Student: The target is a Gp6 domain containing protein from an uncultured Caudovirales phage: MPNIVTASELRAVLGVSVSLYPDPYLESMIDSAEGVILPMLTAYQAAVVAVSAQNSIAYYATIRPNYFVPGQSVVITGCGAFDGTVTVTDDRVTAFSFTSATAEPDSDYIIPIIPAGIAVLDGSSAADLYQGVQPVKNAILVVSVEIFQSITAPGNTSQNIDFVPTPFVLGRSLQNRVIGLLSPFLDVESICQ

The starting design is a 94-residue minibinder: SDHDDDDEEKMAKIARQVYEAIKQELGDFDADEMKESFAAIAGGMLKLRDQLRFYEALIEIIEEDDDVEEYRDELIEFLEEEIEEVEEEMRRAQ

Backbone model:
């Protein structure tokens, strides 16, 4: 069963009818695409080197891009009163900072965190961590469309993709498109070697 | 502000603490990551006047830090460029 993309979403991209391509048929393609994409994603964590609070909003500065997205749940440790599980808000988000609601009173200045704290995405699976993250959904859709086209391509109606979900192997051009969409969410070490 | 000298002194202390936290977290020195961290803290967390104070304080710290001697000129050039951008932004906000 697909965890992130729905048959309705894939159908909207393909423009195909329910009567010819029912939902379970499209879901099997999405399952295969998710099976390729989700293992490429890693849980993100970032070191928190400074915090502040203003008007019930906590601001966290990270070393290295955090790539957290508004709505994600993040576990903060090592930041004292700011520790806990928080939801990222869309207030003043940059690559090296993120925000959450806080009960802490306004800070006079930014508060350096020494040694650095840690912010980690809170979820038990890649599907949990990245549900609703549009670049991830787009990558799954791109792969799903490629699978659909390879099955339905004119030229041989006896082409069998077994309906048992199996790993789909990306071609180089498709792999480059997927990596481009996903680059903010990939571990640099896993990419480089 | 009534206390510009006080604000400069407070920002210099904060800049030193943040600088040391970044160095400790990086382990091996990495000039590009230092530059990005400086810009993220300033741009994400500080108002324009305080960004200027922060960058000026970092230049003073880097001038004295033997650990970054190999990359000192590169870091200072970056910070001077950031200061120019902040000063231009402050003029536009007039």
């Amino acid at each position: 069963m697909p965890n992130i993309v729905t048959a309705s979403e894939l159908r909207a991209v393909l423009g195909v009818s329910v009567s010819l391509y029912p939902d379970p048929y499209l879901e099997s393609m999405i399952d295969s695409a998710e099976g390729v994409i989700l293992p490429m994603l890693t849980a993100y964590q970032a070191a928190v080197v400074a915090v502040s609070a203003q008007n019930s909003i906590a601001y966290y500065a990270t070393i290295r891009p955090n790539y957290f997205v508004p709505g994600q749940s993040v576990v903060i440790t090592g930041c004292g009163a700011f520790d806990g599980t928080v939801t990222v808000t869309d207030d003043r988000v940059t690559a090296f900072s993120f925000t959450s609601a806080t009960a802490e009173p306004d800070s006079d200045y930014i508060i350096p965190i020494i040694p650095a704290g840690i912010a980690v995405l809170d979820g038990s699976s890649a599907a949990d961590l990245y549900q609703g993250v549009q670049p991830v959904k787009n990558a799954i859709l791109v792969v799903s469309v490629e699978i659909f086209q390879s099955i339905t391509a004119p030229g041989n109606t006896s082409q069998n993709i077994d309906f048992v979900p199996t790993p789909f192997v990306l071609g180089r051009s498709l792999q480059n498109r997927v990596i481009g969409l996903l680059s903010p969410f990939l571990d640099v070490e896993s990419i480089c070697q | 502000s009534d206390h510009d000298d006080d604000d400069e002194e407070k920002m210099a202390k904060i800049a030193r603490q943040v600088y040391e936290a970044i160095k400790q977290e990086l382990g091996d020195f990495d000039a590009d990551e230092m530059k990005e961290s400086f810009a993220a803290i300033a741009g994400g967390m500080l108002k324009l006047r305080d960004q200027l104070r922060f960058y000026e304080a970092l230049i003073e710290i880097i001038e004295e830090d033997d650990d970054v001697e190999e990359y000192r000129d590169e870091l200072i050039e970056f910070l001077e460029e950031e200061i120019e951008e902040v000063e231009e932004e402050m003029r536009r906000a007039q």

Where do they meet?

Tutor: Two binder helices lie across target strands and loops. The first touches target Tyr109, Ile110, Pro112 and Ile63; the second reaches target Phe96 and Arg64. The structures, and every verdict on binding, come from computation rather than measurement.

Student: Will Asp2His with Leu46Met let the binder engage the target more strongly?

Tutor: Yes, more strongly, by prediction, so this becomes the running best. Binder loop position 46 rests against target Ile110 with either side chain, though flexible methionine may fit more easily. Position 2 has no stable contact either way, and the contacts don't reveal which edit helps.

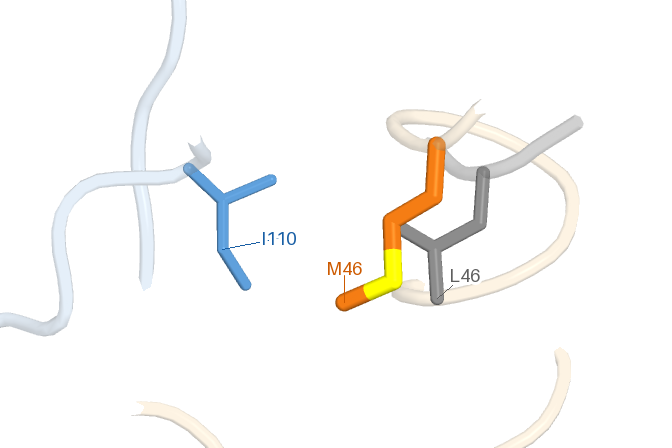
Leu46Met beside target Ile110, with the old side chain gray, the new one orange and target residues blue. Here and below, any dashes link polar atoms that lie close in one sampled model; some don't hold up in repeat predictions, and the text doesn't count them.

Student: Do Asp30Gln and Ser37Gly hurt binding?

Tutor: Yes, they hurt predicted binding. Glycine removes the hydrogen bond from Ser37, in the binder's second helix, to the backbone of target Ile63, and may loosen that helix. Binder Glu33 also loses its salt bridge to target Arg64. Loop position 30 has no lasting contact before or after.

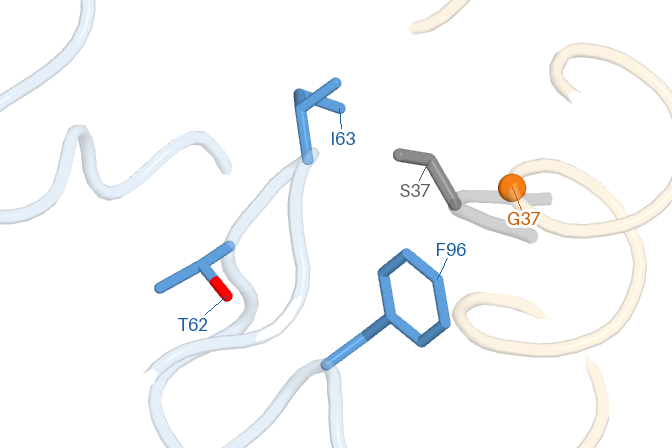
Ser37Gly with target Thr62, Ile63 and Phe96.

Student: Which way does binding move with Glu25Tyr, Ala40Arg and Asp50Asn?

Tutor: Sharply downward, in the prediction. In the running best, binder Glu25 lies against target Ala47, Ile63 and Ala116, binder Ala40 meets target Phe96, and binder Asp50 grazes target Tyr109. The bulkier replacements may crowd the interface, but this design cannot be placed reliably, so its contacts are unknown.

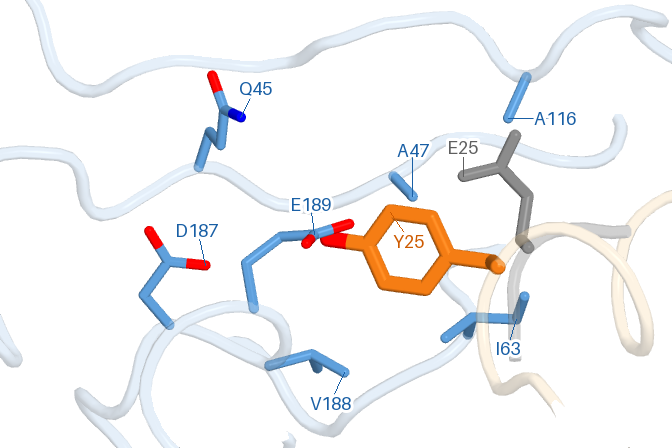
Glu25Tyr with target residues including Ala47, Ile63 and Ala116.

Student: If I drop the Met11Leu and Glu25Asp design, am I missing a better binder?

Tutor: No, drop it; predicted binding declines. Both edits alter contacts on the first helix, where Met11 touches target Tyr109. Aspartate keeps the charge at 25 but may be too short to reach target Ala47 and Ile63. With no dependable pose, that remains an inference.

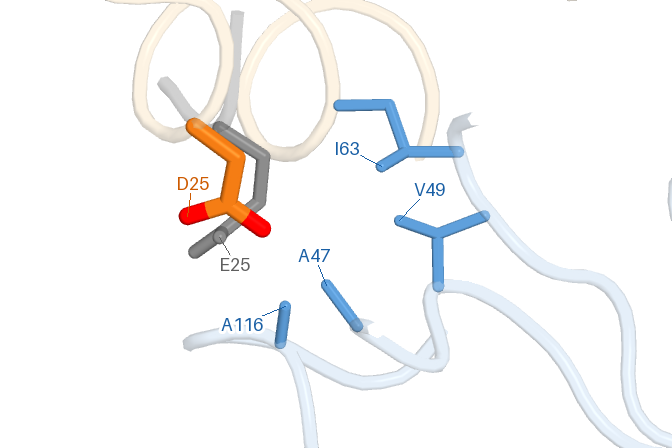
Glu25Asp with target Ala47, Val49, Ile63 and Ala116.

Student: Are Lys10Leu, Ala21Val and Leu26Ile bad news for binding?

Tutor: Yes, the predicted news is bad. The original residues touch target Tyr109, Val49 and Ile63, respectively. Valine and isoleucine branch close to the backbone, which may suit the first helix poorly, but how this design docks is uncertain.

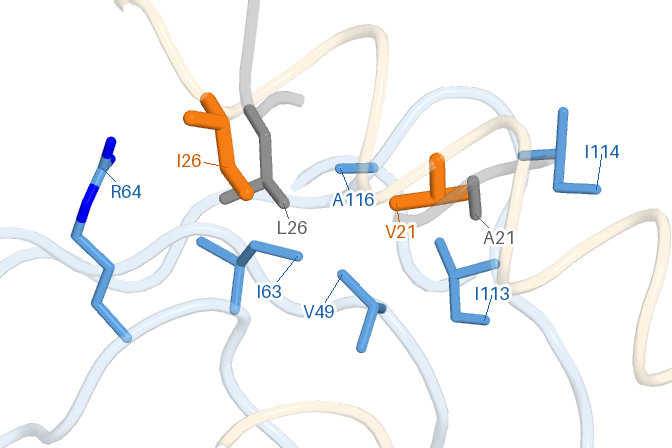
Ala21Val and Leu26Ile with target residues including Val49, Ile63 and Arg64.

Student: How would you rate Ile22Trp with Met45Leu?

Tutor: Most likely harmful, as modelled. Binder Ile22 sits against target Ile63, while binder Met45 reaches from a loop across a patch including target Ala50, Tyr59 and Ile110. Tryptophan may be too large and leucine less adaptable, though there is no trustworthy pose to confirm either idea.

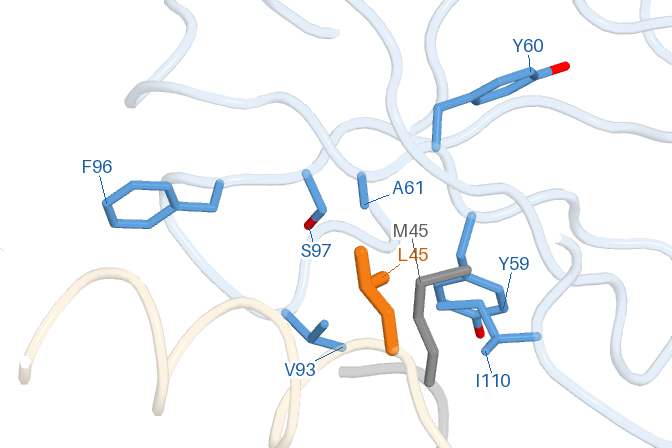
Met45Leu with target residues including Tyr59, Ala61 and Ile110.

Student: Will Lys10Ile and Gly43Asp give a stronger grip?

Tutor: Yes, a far stronger predicted grip, and both join the running best. Binder Ile10 keeps lysine's contact with target Tyr109, offering the ring a wholly nonpolar partner. Binder Gly43 only brushes target Val93, whereas Asp43 makes a backbone hydrogen bond with target Arg92, whose positive charge may also favor it.

The second helix gains further hydrogen bonds, from Ser37 to target Thr62 and from Ala40 to target Tyr59, while binder Ala21 and Met45 lose some packing. The binder seems to settle differently, and neither edit can take sole credit.

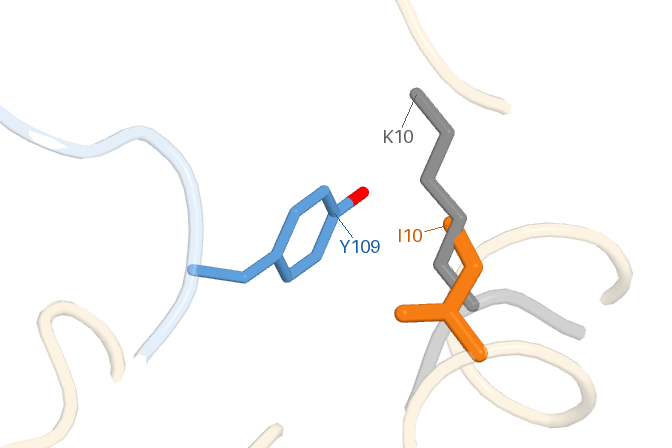
Lys10Ile beside target Tyr109.

Student: Do His2Phe, Leu26Glu and Met46Leu weaken binding?

Tutor: Yes, predicted binding suffers greatly. In the running best, binder Leu26 nestles against target Ile63 and Arg64, with a backbone hydrogen bond to the latter. Binder His2 skims target Tyr109, and binder Met46 touches target Ser52. A charge beside the target's nonpolar Ile63 could be costly, but no clear docking emerges to show it.

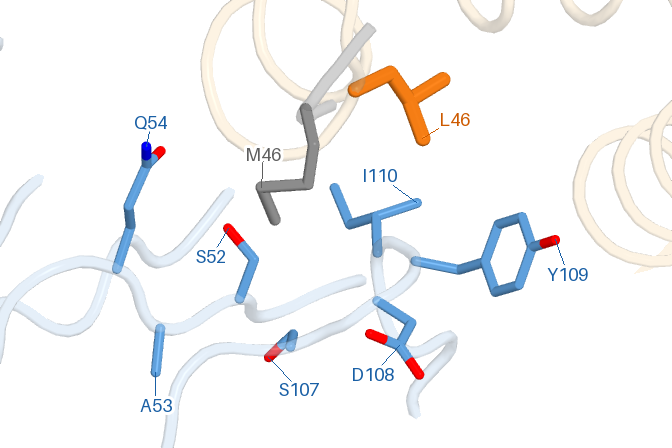
Met46Leu, overlaid on the earlier design's pose, with target residues including Ser52, Tyr109 and Ile110.

Student: In which direction do Asp7Leu and Glu36Phe take binding?

Tutor: Downward: computed binding deteriorates. Leucine cannot make binder Asp7's hydrogen bond to target Tyr109 and hardly reaches that residue, although binder Asp50 gains contact there. Position 36 meets target Phe96 with either side chain. Losing the hydrogen bond, or the negative charges, may outweigh any benefit from pairing two rings.

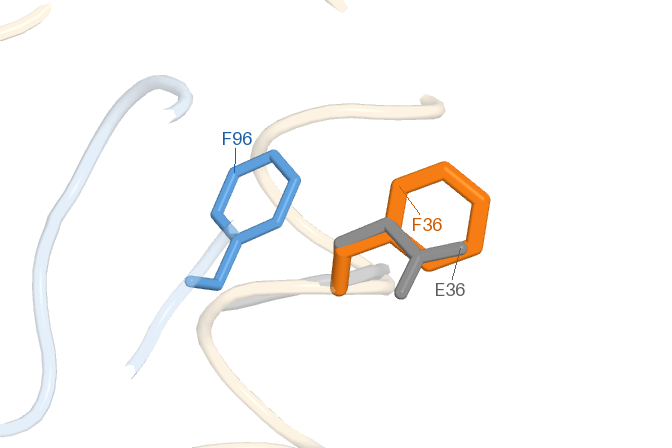
Glu36Phe beside target Phe96.

Student: Would skipping Ile14Met with Leu26Phe cost me a better binder?

Tutor: No, binding is expected to fall steeply. Binder Ile14 fits against target Ile110 and Pro112, and binder Leu26 against target Ile63 and Arg64. Both replacements remain hydrophobic, so shape may be the problem, though their placement is unresolved.

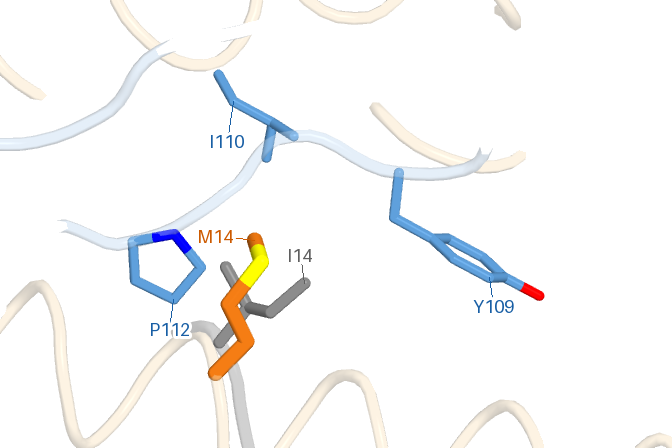
Ile14Met, overlaid on the earlier design's pose, with target Tyr109, Ile110 and Pro112.

Student: Is combining Glu9Ala, Asp30Glu and Ile41Val bad news?

Tutor: No, it's good news for predicted binding, and all three enter the running best. Binder Glu30 forms a salt bridge with target Arg64 that Asp30 lacks, plausibly through its extra reach. Binder Ile41 touches target Val49 and Ala50; the smaller valine touches target Ala50 and Ile110. Position 9 has no regular partner either way. The bridge is an appealing explanation, but it isn't isolated.

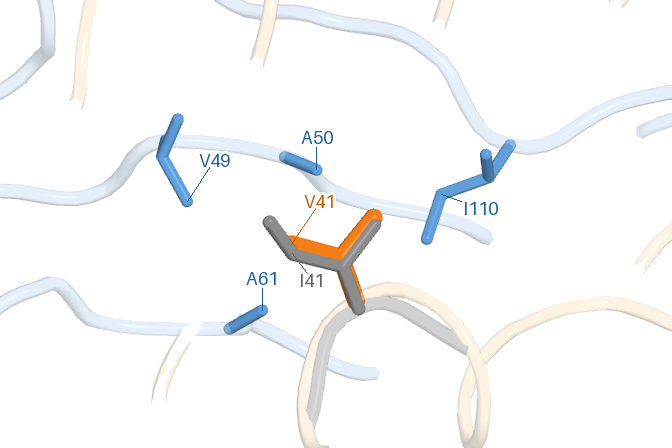
Ile41Val with target Val49, Ala50, Ala61 and Ile110.

Student: How do Val18Ile, Ile22Val and Glu36Gln rate?

Tutor: Very harmful, the prediction suggests. They retain their respective contacts with target Val49, Ile63 and Phe96, and binder Ile18 adds target Pro112. However, binder Ala40, Asp43 and Gly44 lose backbone hydrogen bonds to target Tyr59, Arg92 and Ser52. The second helix may sit less well, despite some new packing and a salt bridge from its Asp43 to target Arg92.

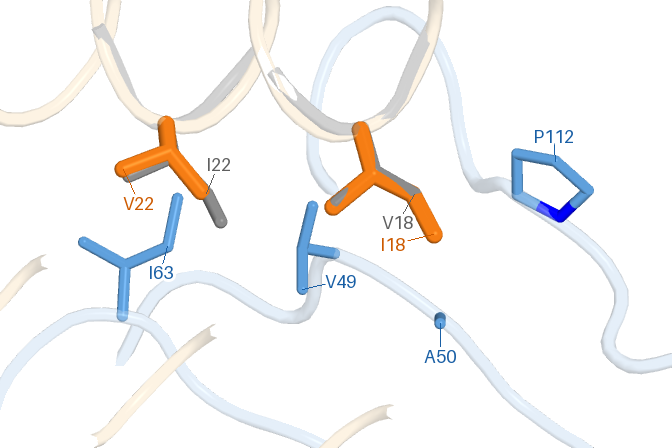
Val18Ile and Ile22Val with target Val49, Ala50, Ile63 and Pro112.

Student: Will Tyr19Phe and Glu33Leu make the binder hold more strongly?

Tutor: No, less strongly, as computed. Binder Leu33 still touches target Arg64 and Phe96, but cannot form glutamate's salt bridge with the arginine, a likely cost. Position 19 has no persistent contact in either form, and packing elsewhere shows both gains and losses.

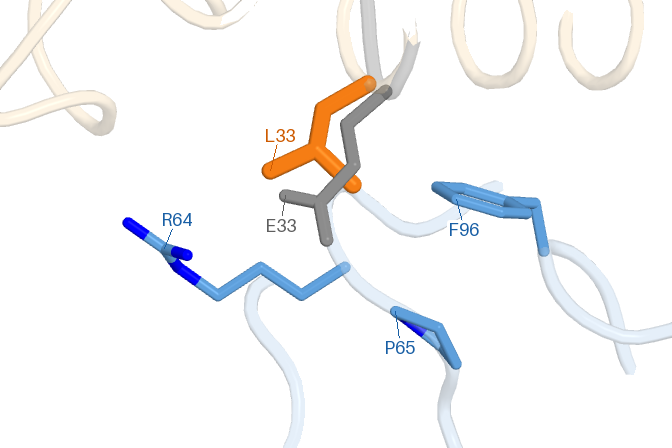
Glu33Leu with target Arg64, Pro65 and Phe96.

Student: Where does binding go with Gly27Ser and Glu36Gln?

Tutor: Far downward, by prediction. Binder loop position 27 makes no stable contact before or after, and position 36 stays against target Phe96. Binder Asp7, Gln17 and Leu26 lose some packing while other residues gain it. These contacts don't explain so large a drop.

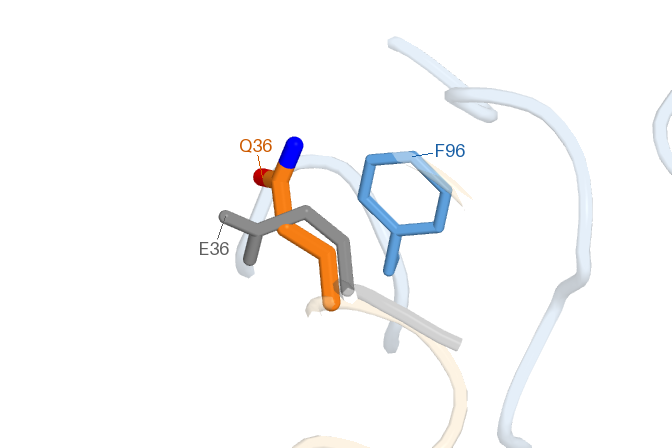
Glu36Gln beside target Phe96.

Student: Would I overlook a better binder by leaving out Val18Ile, Tyr19Phe and Glu36Gln?

Tutor: No, modelled binding declines heavily. Binder position 18 trades target Val49 for target Ile110 and Pro112, position 19 remains without a steady partner, and position 36 keeps target Phe96. Losses include binder Glu30's bridge to target Arg64 and binder Ser37's hydrogen bond to target Thr62. Every design containing Glu36Gln fares far worse, suggesting that the charge matters, but that edit never appears alone.

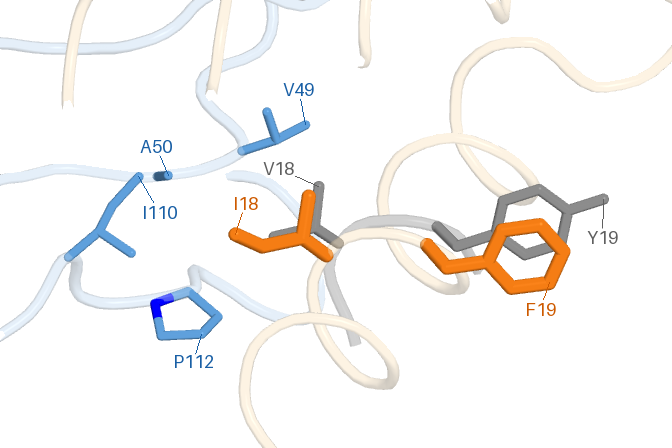
Val18Ile and Tyr19Phe with target Val49, Ala50, Ile110 and Pro112.

Student: Which design is best overall?

Tutor: The one carrying Asp2His, Glu9Ala, Lys10Ile, Asp30Glu, Ile41Val, Gly43Asp and Leu46Met. It has a confidently modelled interface and is predicted to bind far better than the start: SHHDDDDEAIMAKIARQVYEAIKQELGDFEADEMKESFAAVADGMMKLRDQLRFYEALIEIIEEDDDVEEYRDELIEFLEEEIEEVEEEMRRAQ

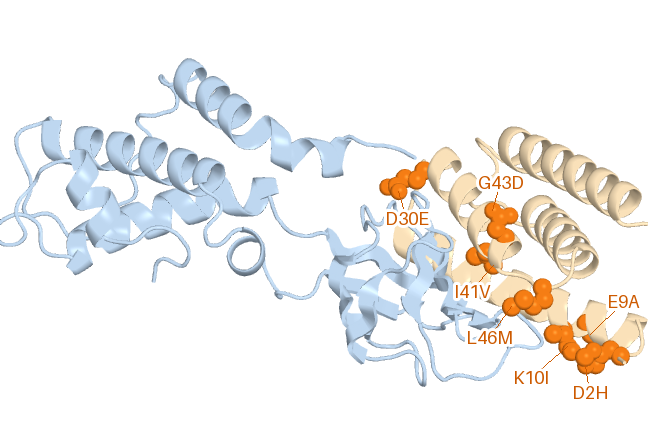
The whole final complex, with the target pale blue, the binder pale orange and side chains that differ from the start as orange spheres.

Student: What does this target want from a binder?

Tutor: The predictions favor closely fitted nonpolar side chains on the binder's first helix: Ile10 against target Tyr109, Ile14 against target Pro112, Val18 against target Val49, and Ile22 and Leu26 against target Ile63. Binder Asp7 adds a hydrogen bond to target Tyr109, while binder Val41 and Met45 cover target Ile110.

They also favor acidic binder residues: Glu30 and Glu33 facing target Arg64, Asp43 near target Arg92, and glutamate retained at 25 and 36. Small residues at binder Ser37, Ala40 and Gly44 support hydrogen bonds to the target's strands.

Since the edits come in groups, individual warnings are tentative. Still, the predictions argue against removing those charges or hydrogen bonds, adding bulk at binder positions 22 or 40, or assuming that any hydrophobic residue can replace binder Leu26.